Mutational analysis of a minibinder against a Rap1a domain protein

The target was a Rap1a immunity protein domain-containing protein from Sphingomonadaceae.

Target sequence: MMFRTALPLATVAALGLAAAPASAGFYSGEQLLEICTAKRSTPDYLEKTYECVAYITGAVDAFNTTREVNKLKSCIPGKVTVGQLREVTVDYLLANAKERDGSASTLVFAATRKAWPCPKGKAKSRR

Starting binder sequence: DELSYEESLKLLLSDDEKSLKKFEKLMIKKAGYSEEDAKDFIREAKKAKKTGDPKLIKKVMKEFHLFMIMYPGKEGRKLLQ

Co-folded model of the target and the binder:
């Protein structure tokens, strides 16, 4: 008389196949930091700095659009300039080296939330 | 104070040190320039004006346009509220 139990070792061997988190963007934090900190003495300074500010403003616009669709406000003050967005993003990237392998857009979001926190009970849009 | 493109350009092109210092302060406070980079840019702009070198003028004007993107003033891009 024979009965067989499935061995859990086959499921344990499958643990080595746990999916790594997918990259969520075309830019890593490290790539963004590089283009946002080009020195004025380099031949590519203007091109890299234009790329930096275009990326950051695009990410902020996309993030704010998503919040508006969900009836949430930006929490970024209206007087904030693109230069200030670059500054807080670079400061965040420098302070958080272990997160630079992640998506640049996630790190731009984190940087703006650190600089301008949304109060939990007051994040909702006031239309 | 928010300045127009032309008002900002007039500060940069001024022979008056007060106007150049005002522009330098805008670069640092509103566009995220370091003090060193702002001073270097002002020096390059003065050289471009003094020499009339077309390549240096083009370089300075490209960077001035970048400054206007980062400090949009009256005409530039701002967050929508």
């Amino acid at each position: 008389m024979m009965f067989r139990t499935a061995l859990p070792l086959a499921t344990v061997a499958a643990l080595g196949l746990a999916a790594a988190p997918a990259s969520a963007g075309f830019y890593s934090g490290e790539q963004l930091l590089e283009i946002c900190t080009a020195k004025r003495s380099t031949p590519d300074y203007l091109e890299k700095t234009y790329e930096c500010v275009a990326y950051i403003t695009g990410a902020v616009d996309a993030f704010n659009t998503t919040r508006e669709v969900n009836k949430l406000k930006s929490c970024i003050p209206g007087k904030v300039t693109v230069g200030q967005l670059r500054e807080v993003t670079v400061d965040y990237l420098l302070a958080n080296a272990k997160e630079r392998d992640g998506s640049a857009s996630t790190l731009v979001f984190a940087a703006t939330r650190k600089a301008w926190p949304c109060p939990k009970g007051k994040a909702k849009s006031r239309r | 104070d928010e300045l127009s493109y032309e008002e900002s350009l007039k500060l940069l092109l001024s022979d008056d040190e007060k106007s150049l210092k005002k522009f330098e302060k805008l670069m640092i406070k509103k566009a995220g320039y370091s003090e060193e980079d702002a001073k270097d840019f002002i020096r390059e702009a003065k050289k471009a004006k003094k020499t009339g070198d077309p390549k240096l003028i083009k370089k300075v004007m490209k960077e001035f346009h970048l400054f206007m993107i980062m400090y949009p003033g009256k005409e530039g891009r701002k967050l929508l509220q």

Every structure and binding outcome described here came from prediction, not measurement.

Design 1 combined the binder mutations E44W, I69M and M70W. E44 had formed a salt bridge with target R40, while loop residues I69 and M70 had touched target Y50 and target V53, V82 and G83, respectively. The prediction marked it as probably a much worse binder. No reliable pose emerged, so the cause could not be assigned.

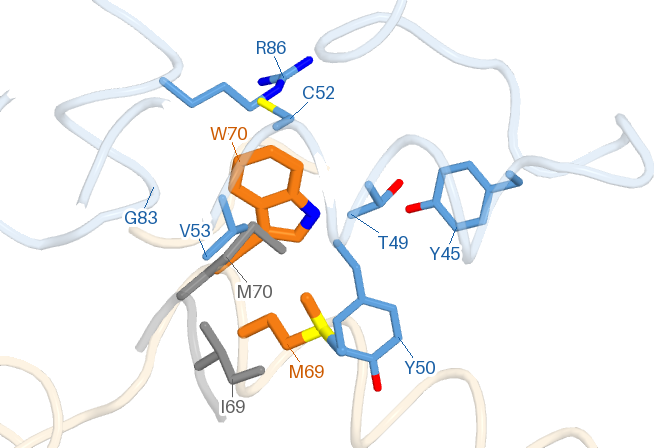
M70W and I69M near target Y50, V53 and G83, with old side chains gray, new ones orange and target residues blue. Only one of the repeated predictions is pictured each time, with dashes for its possible hydrogen bonds; the text goes by what most predictions agree on, which may be fewer bonds.

Design 2 paired M70H, at that same loop position, with Q81M, where glutamine had grazed target G78. With these mutations, the predicted complex was about as tight as the starting one. In a shifted pose, H70 still touched target V53 and G83 and hydrogen-bonded to target R86, perhaps offsetting its lost backbone bonds. Neither mutation was kept.

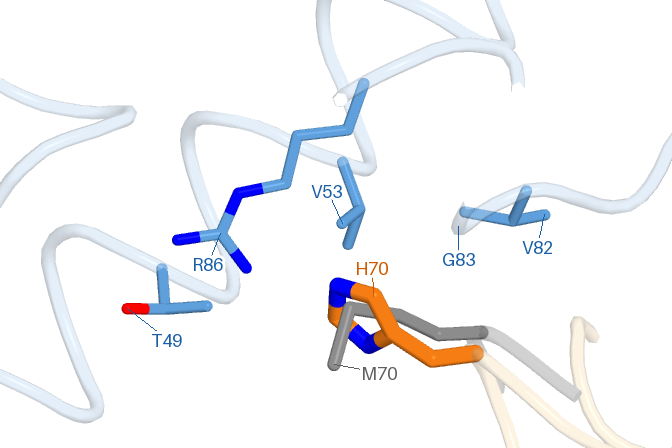
M70H near target V53, G83 and R86.

Design 3 introduced I69P alone, replacing the isoleucine that lay against target Y50. The modelled interaction lost strength against the starting binder. P69 made a backbone hydrogen bond with target V82, but the binder moved, and the loss of backbone bonds to target Y50 and G83 may have outweighed it.

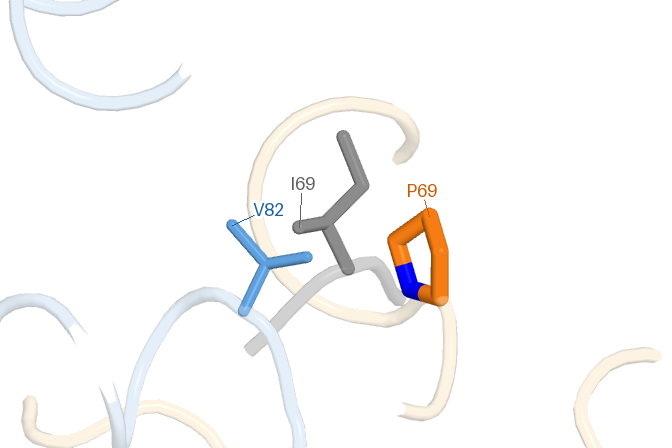
I69P near target V82, with the old binder overlaid on the new pose.

Design 4 carried M68F in helix 4 and K78E in helix 5, neither site having touched the target consistently. It was predicted to be a better binder and became the current lead. E78 rested against target G78, and binder L79 and L80 gained backbone hydrogen bonds to target G78 and N64. Better anchoring of the tail may have helped, although neither mutation could be credited alone.

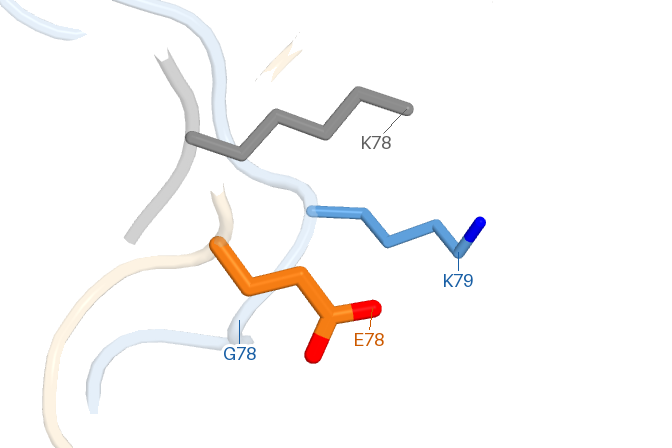
K78E near target G78 and K79.

Design 5 added F41E, E44W and Q81Y. In helix 3, F41 had brushed target R40 and E44 had paired with its charge; Q81 had hydrogen-bonded to target S74 and I76. With these changes, the computed complex was far weaker. Its pose was unresolved, but like design 1 it lacked the acid at position 44, a possible shared cause.

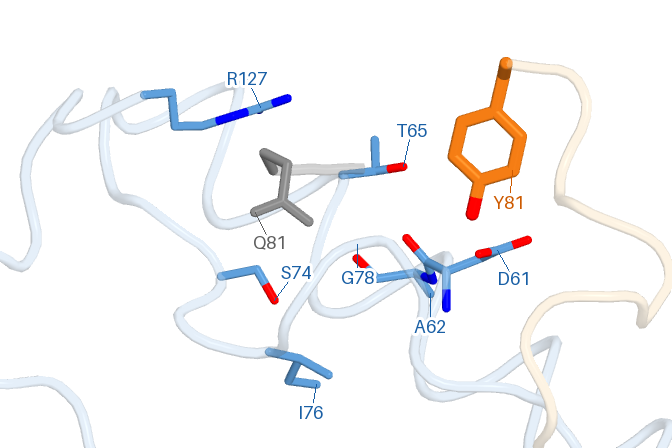
Q81Y overlaid on the earlier pose, near target S74, I76 and G78.

Design 6 combined S4T, K62E and I69P. S4 had made no lasting contact, K62 in helix 4 had touched target L46 and Y50, and I69 had also met that tyrosine. The predicted interaction gained strength over the current lead, which this design replaced. The pose changed, with E62 against target L46, P69 backbone-bonded to target V82, and binder F41 and K59 engaging target R40. Given design 3, the value of proline apparently depended on the accompanying sequence.

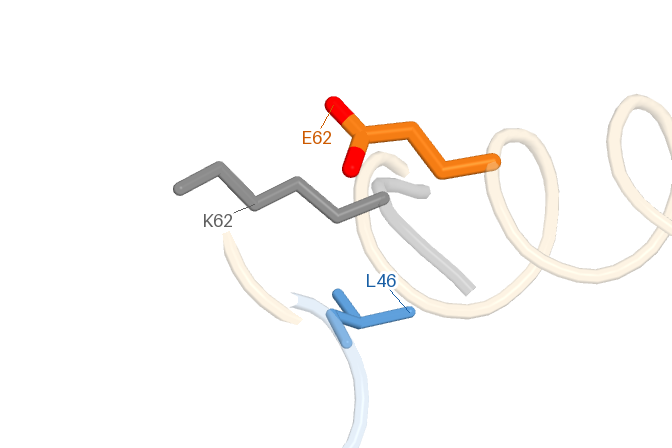
K62E near target L46.

Design 7 introduced S8V, at a noncontacting site in helix 1, and P69I, where proline had bonded to target V82. The prediction indicated a worse binder. I69 returned to target Y50, while binder F41 and K59 left target R40, suggesting that the loop residue influenced how the whole binder sat.

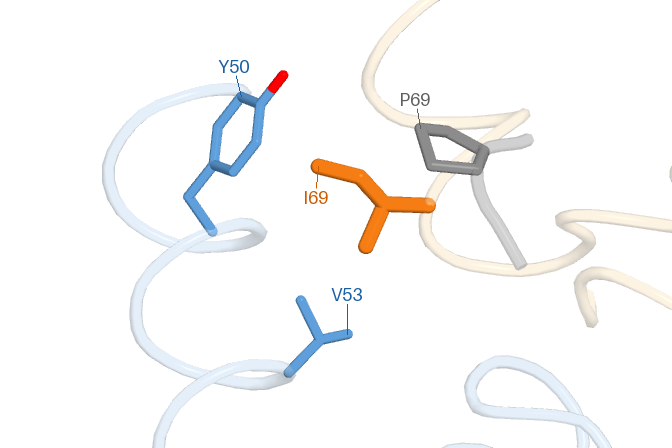
P69I near target Y50 and V53, with the old binder overlaid on the new pose.

Design 8 made the single mutation F41L, removing a ring that had lain against target R40. With leucine there, the modelled complex was far weaker and had no dependable pose. An aromatic face can stack against arginine's charged group, which leucine presumably could not reproduce.

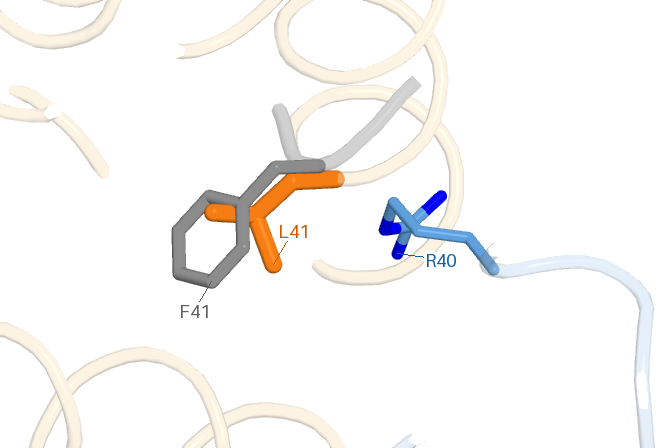
F41L near target R40.

Design 9 combined A31V, F67W and P72R. Loop residues A31 and P72 had only skimmed the target, whereas F67 in helix 4 had nestled among target T49, V53, G83 and R86, with backbone bonds to target V82 and G83. The predicted interaction lost considerable strength. W67 kept the packing but not those bonds, and binder F41 and K59 left target R40. Added bulk may have displaced the binder.

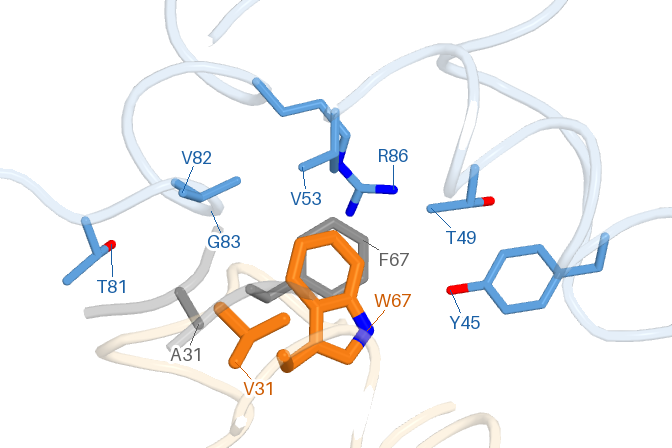
F67W and A31V near target T49, V53, G83 and R86.

Design 10 reversed an earlier mutation with E78K; the glutamate by then had no persistent target contact. It was computed to be a better binder and became the current lead. K78 made no steady contact either, but neighbouring R77 gained a salt bridge with target E68. Removing an adjacent negative charge may have freed that arginine.

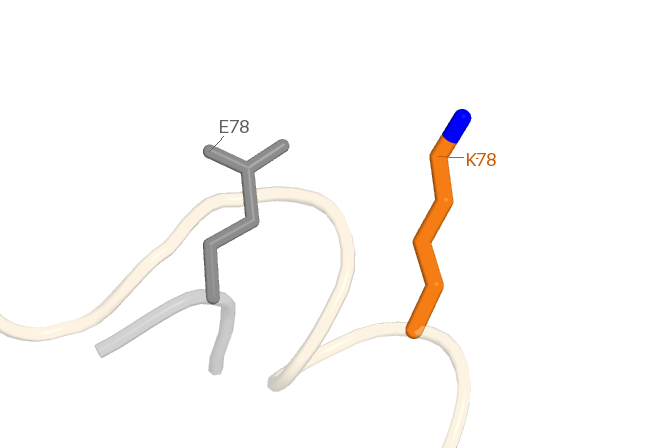
E78K, with the old binder overlaid on the new pose and no target residue close enough to draw.

Design 11 paired D40E with F68G. Binder D40 had formed a salt bridge with target R40, and F68 had lightly touched target T81. With both introduced, the predicted complex was much weaker. E40 kept the bridge, but the binder moved and lost hydrogen bonds to target R40 and Y50. Glycine may have loosened helix 4, although it was not tested separately.

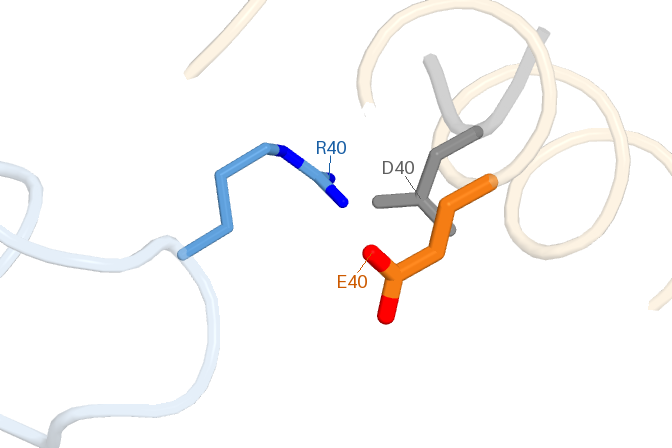
D40E near target R40.

Design 12 introduced P69D alone, at the backbone link to target V82. The modelled interaction fell far below that of the current lead. D69 scarcely reached that valine, binder F67 lost target V53, and the bridge to target E68 broke. Aspartate probably gave up proline's rigidity while placing charge beside a nonpolar surface.

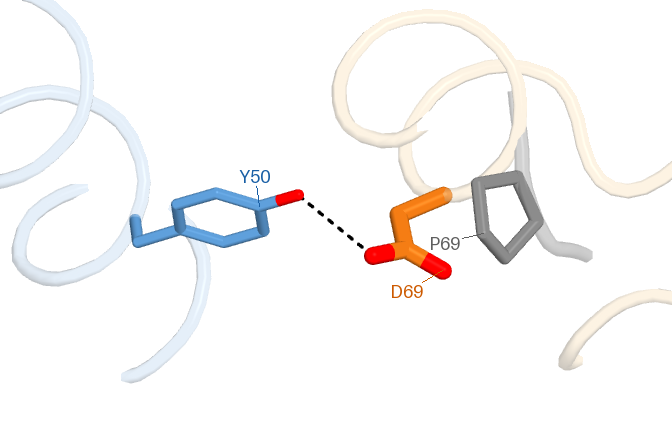
P69D near target Y50, with the old binder overlaid on the new pose.

Design 13 combined K25R, E62K and P69T. K25 in helix 2 had lacked a regular partner, while E62 and P69 had hydrogen-bonded to target Y50 and V82, respectively. The prediction pointed to a much worse binder. R25 stayed unengaged, K62 met target L46 and T69 met target Y50. The altered pose gave up contacts with target R40, a likely cost.

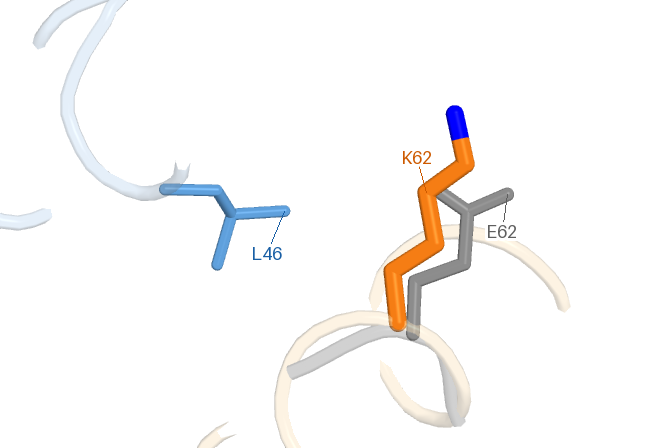
E62K near target L46, with the old binder overlaid on the new pose.

Design 14 carried K30Y, E44L and P69F, replacing residues that had bonded to target T81, R40 and V82, respectively. With these in place, the computed complex was weaker. Y30 kept its backbone bond and F69 covered target Y50, V53 and V82, but L44 made no stable contact. The extra nonpolar packing apparently did not repay the lost salt bridge and loop backbone bond.

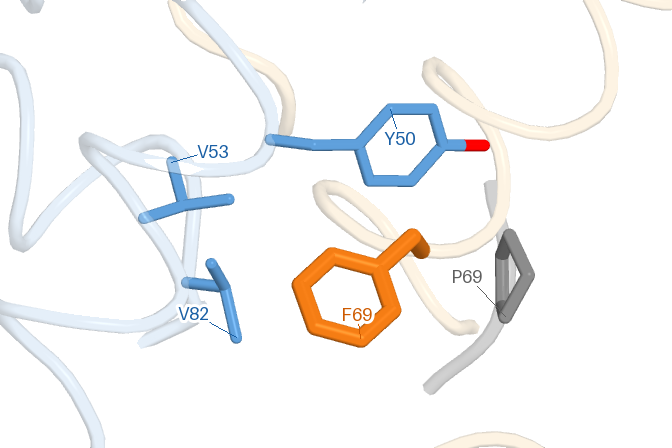
P69F near target Y50, V53 and V82, with the old binder overlaid on the new pose.

Design 15 introduced A31L, where alanine had just reached target T81, G83 and Q84. The predicted interaction weakened sharply against the current lead. L31 pressed against target G83 and made a backbone hydrogen bond to target R86, but bonds to target R40 and Y50 disappeared. The site probably had little room for a larger side chain.

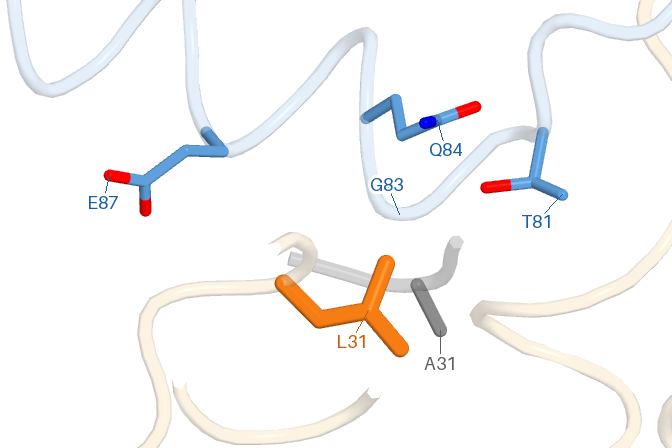
A31L near target T81, G83 and Q84.

Design 16 restored two starting residues through E62K and P69I, replacing hydrogen-bond partners of target Y50 and V82. It was predicted to be a far worse binder. K62 gained a salt bridge with target E47 and I69 settled on target Y50, but the shifted binder again lost bonds to target R40. This suggested that E62 and P69 together supported the more favorable pose.

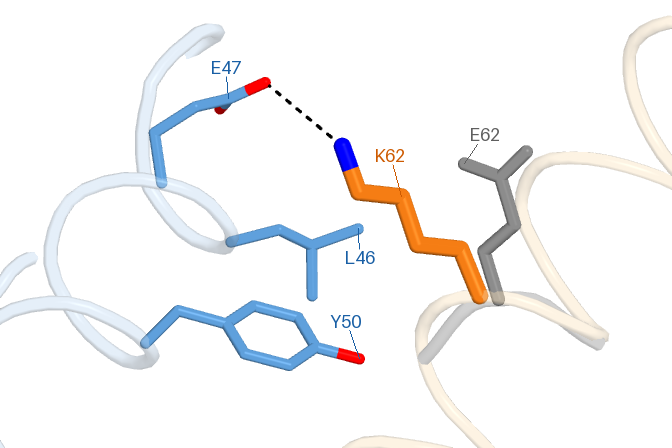
E62K near target L46, E47 and Y50, with the old binder overlaid on the new pose.

Design 10 was the best overall, differing from the start by S4T, K62E, M68F and I69P. It had a confidently modelled interface and was predicted to bind far better than the starting binder.

Final binder sequence: DELTYEESLKLLLSDDEKSLKKFEKLMIKKAGYSEEDAKDFIREAKKAKKTGDPKLIKKVMEEFHLFFPMYPGKEGRKLLQ

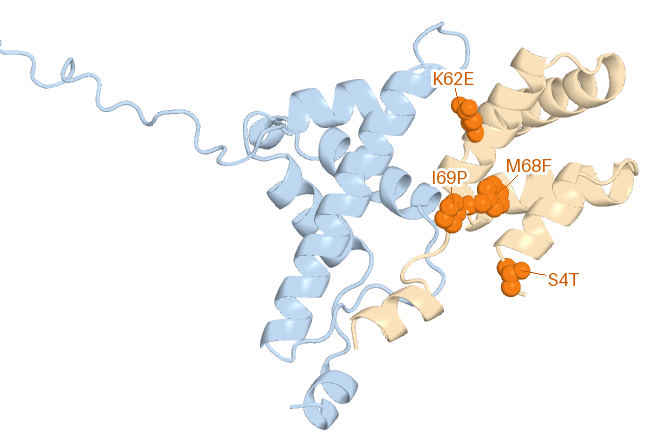
The final complex, with the target pale blue, the binder pale orange and side chains differing from the start as orange spheres.

Overall, the predictions favored a binder that surrounded target R40 with acids (D40, E44 and E63) and an aromatic ring (F41), and covered target T49 and V53 with nonpolar L66 and F67. Binder F67, P69 and Y71 paired with the target backbone between K79 and G83. Proline at 69 was favored in a background containing E62, which hydrogen-bonded to target Y50, but not as a lone change to the starting binder. In that later background, lysine was preferred to glutamate at 78, with binder R77 reaching target E68. The predictions argued against leucine at 31 or 41 and aspartate at 69. Less certainly, because other mutations accompanied them, they also disfavored tryptophan at 67, glycine at 68 and loss of the acid at 44.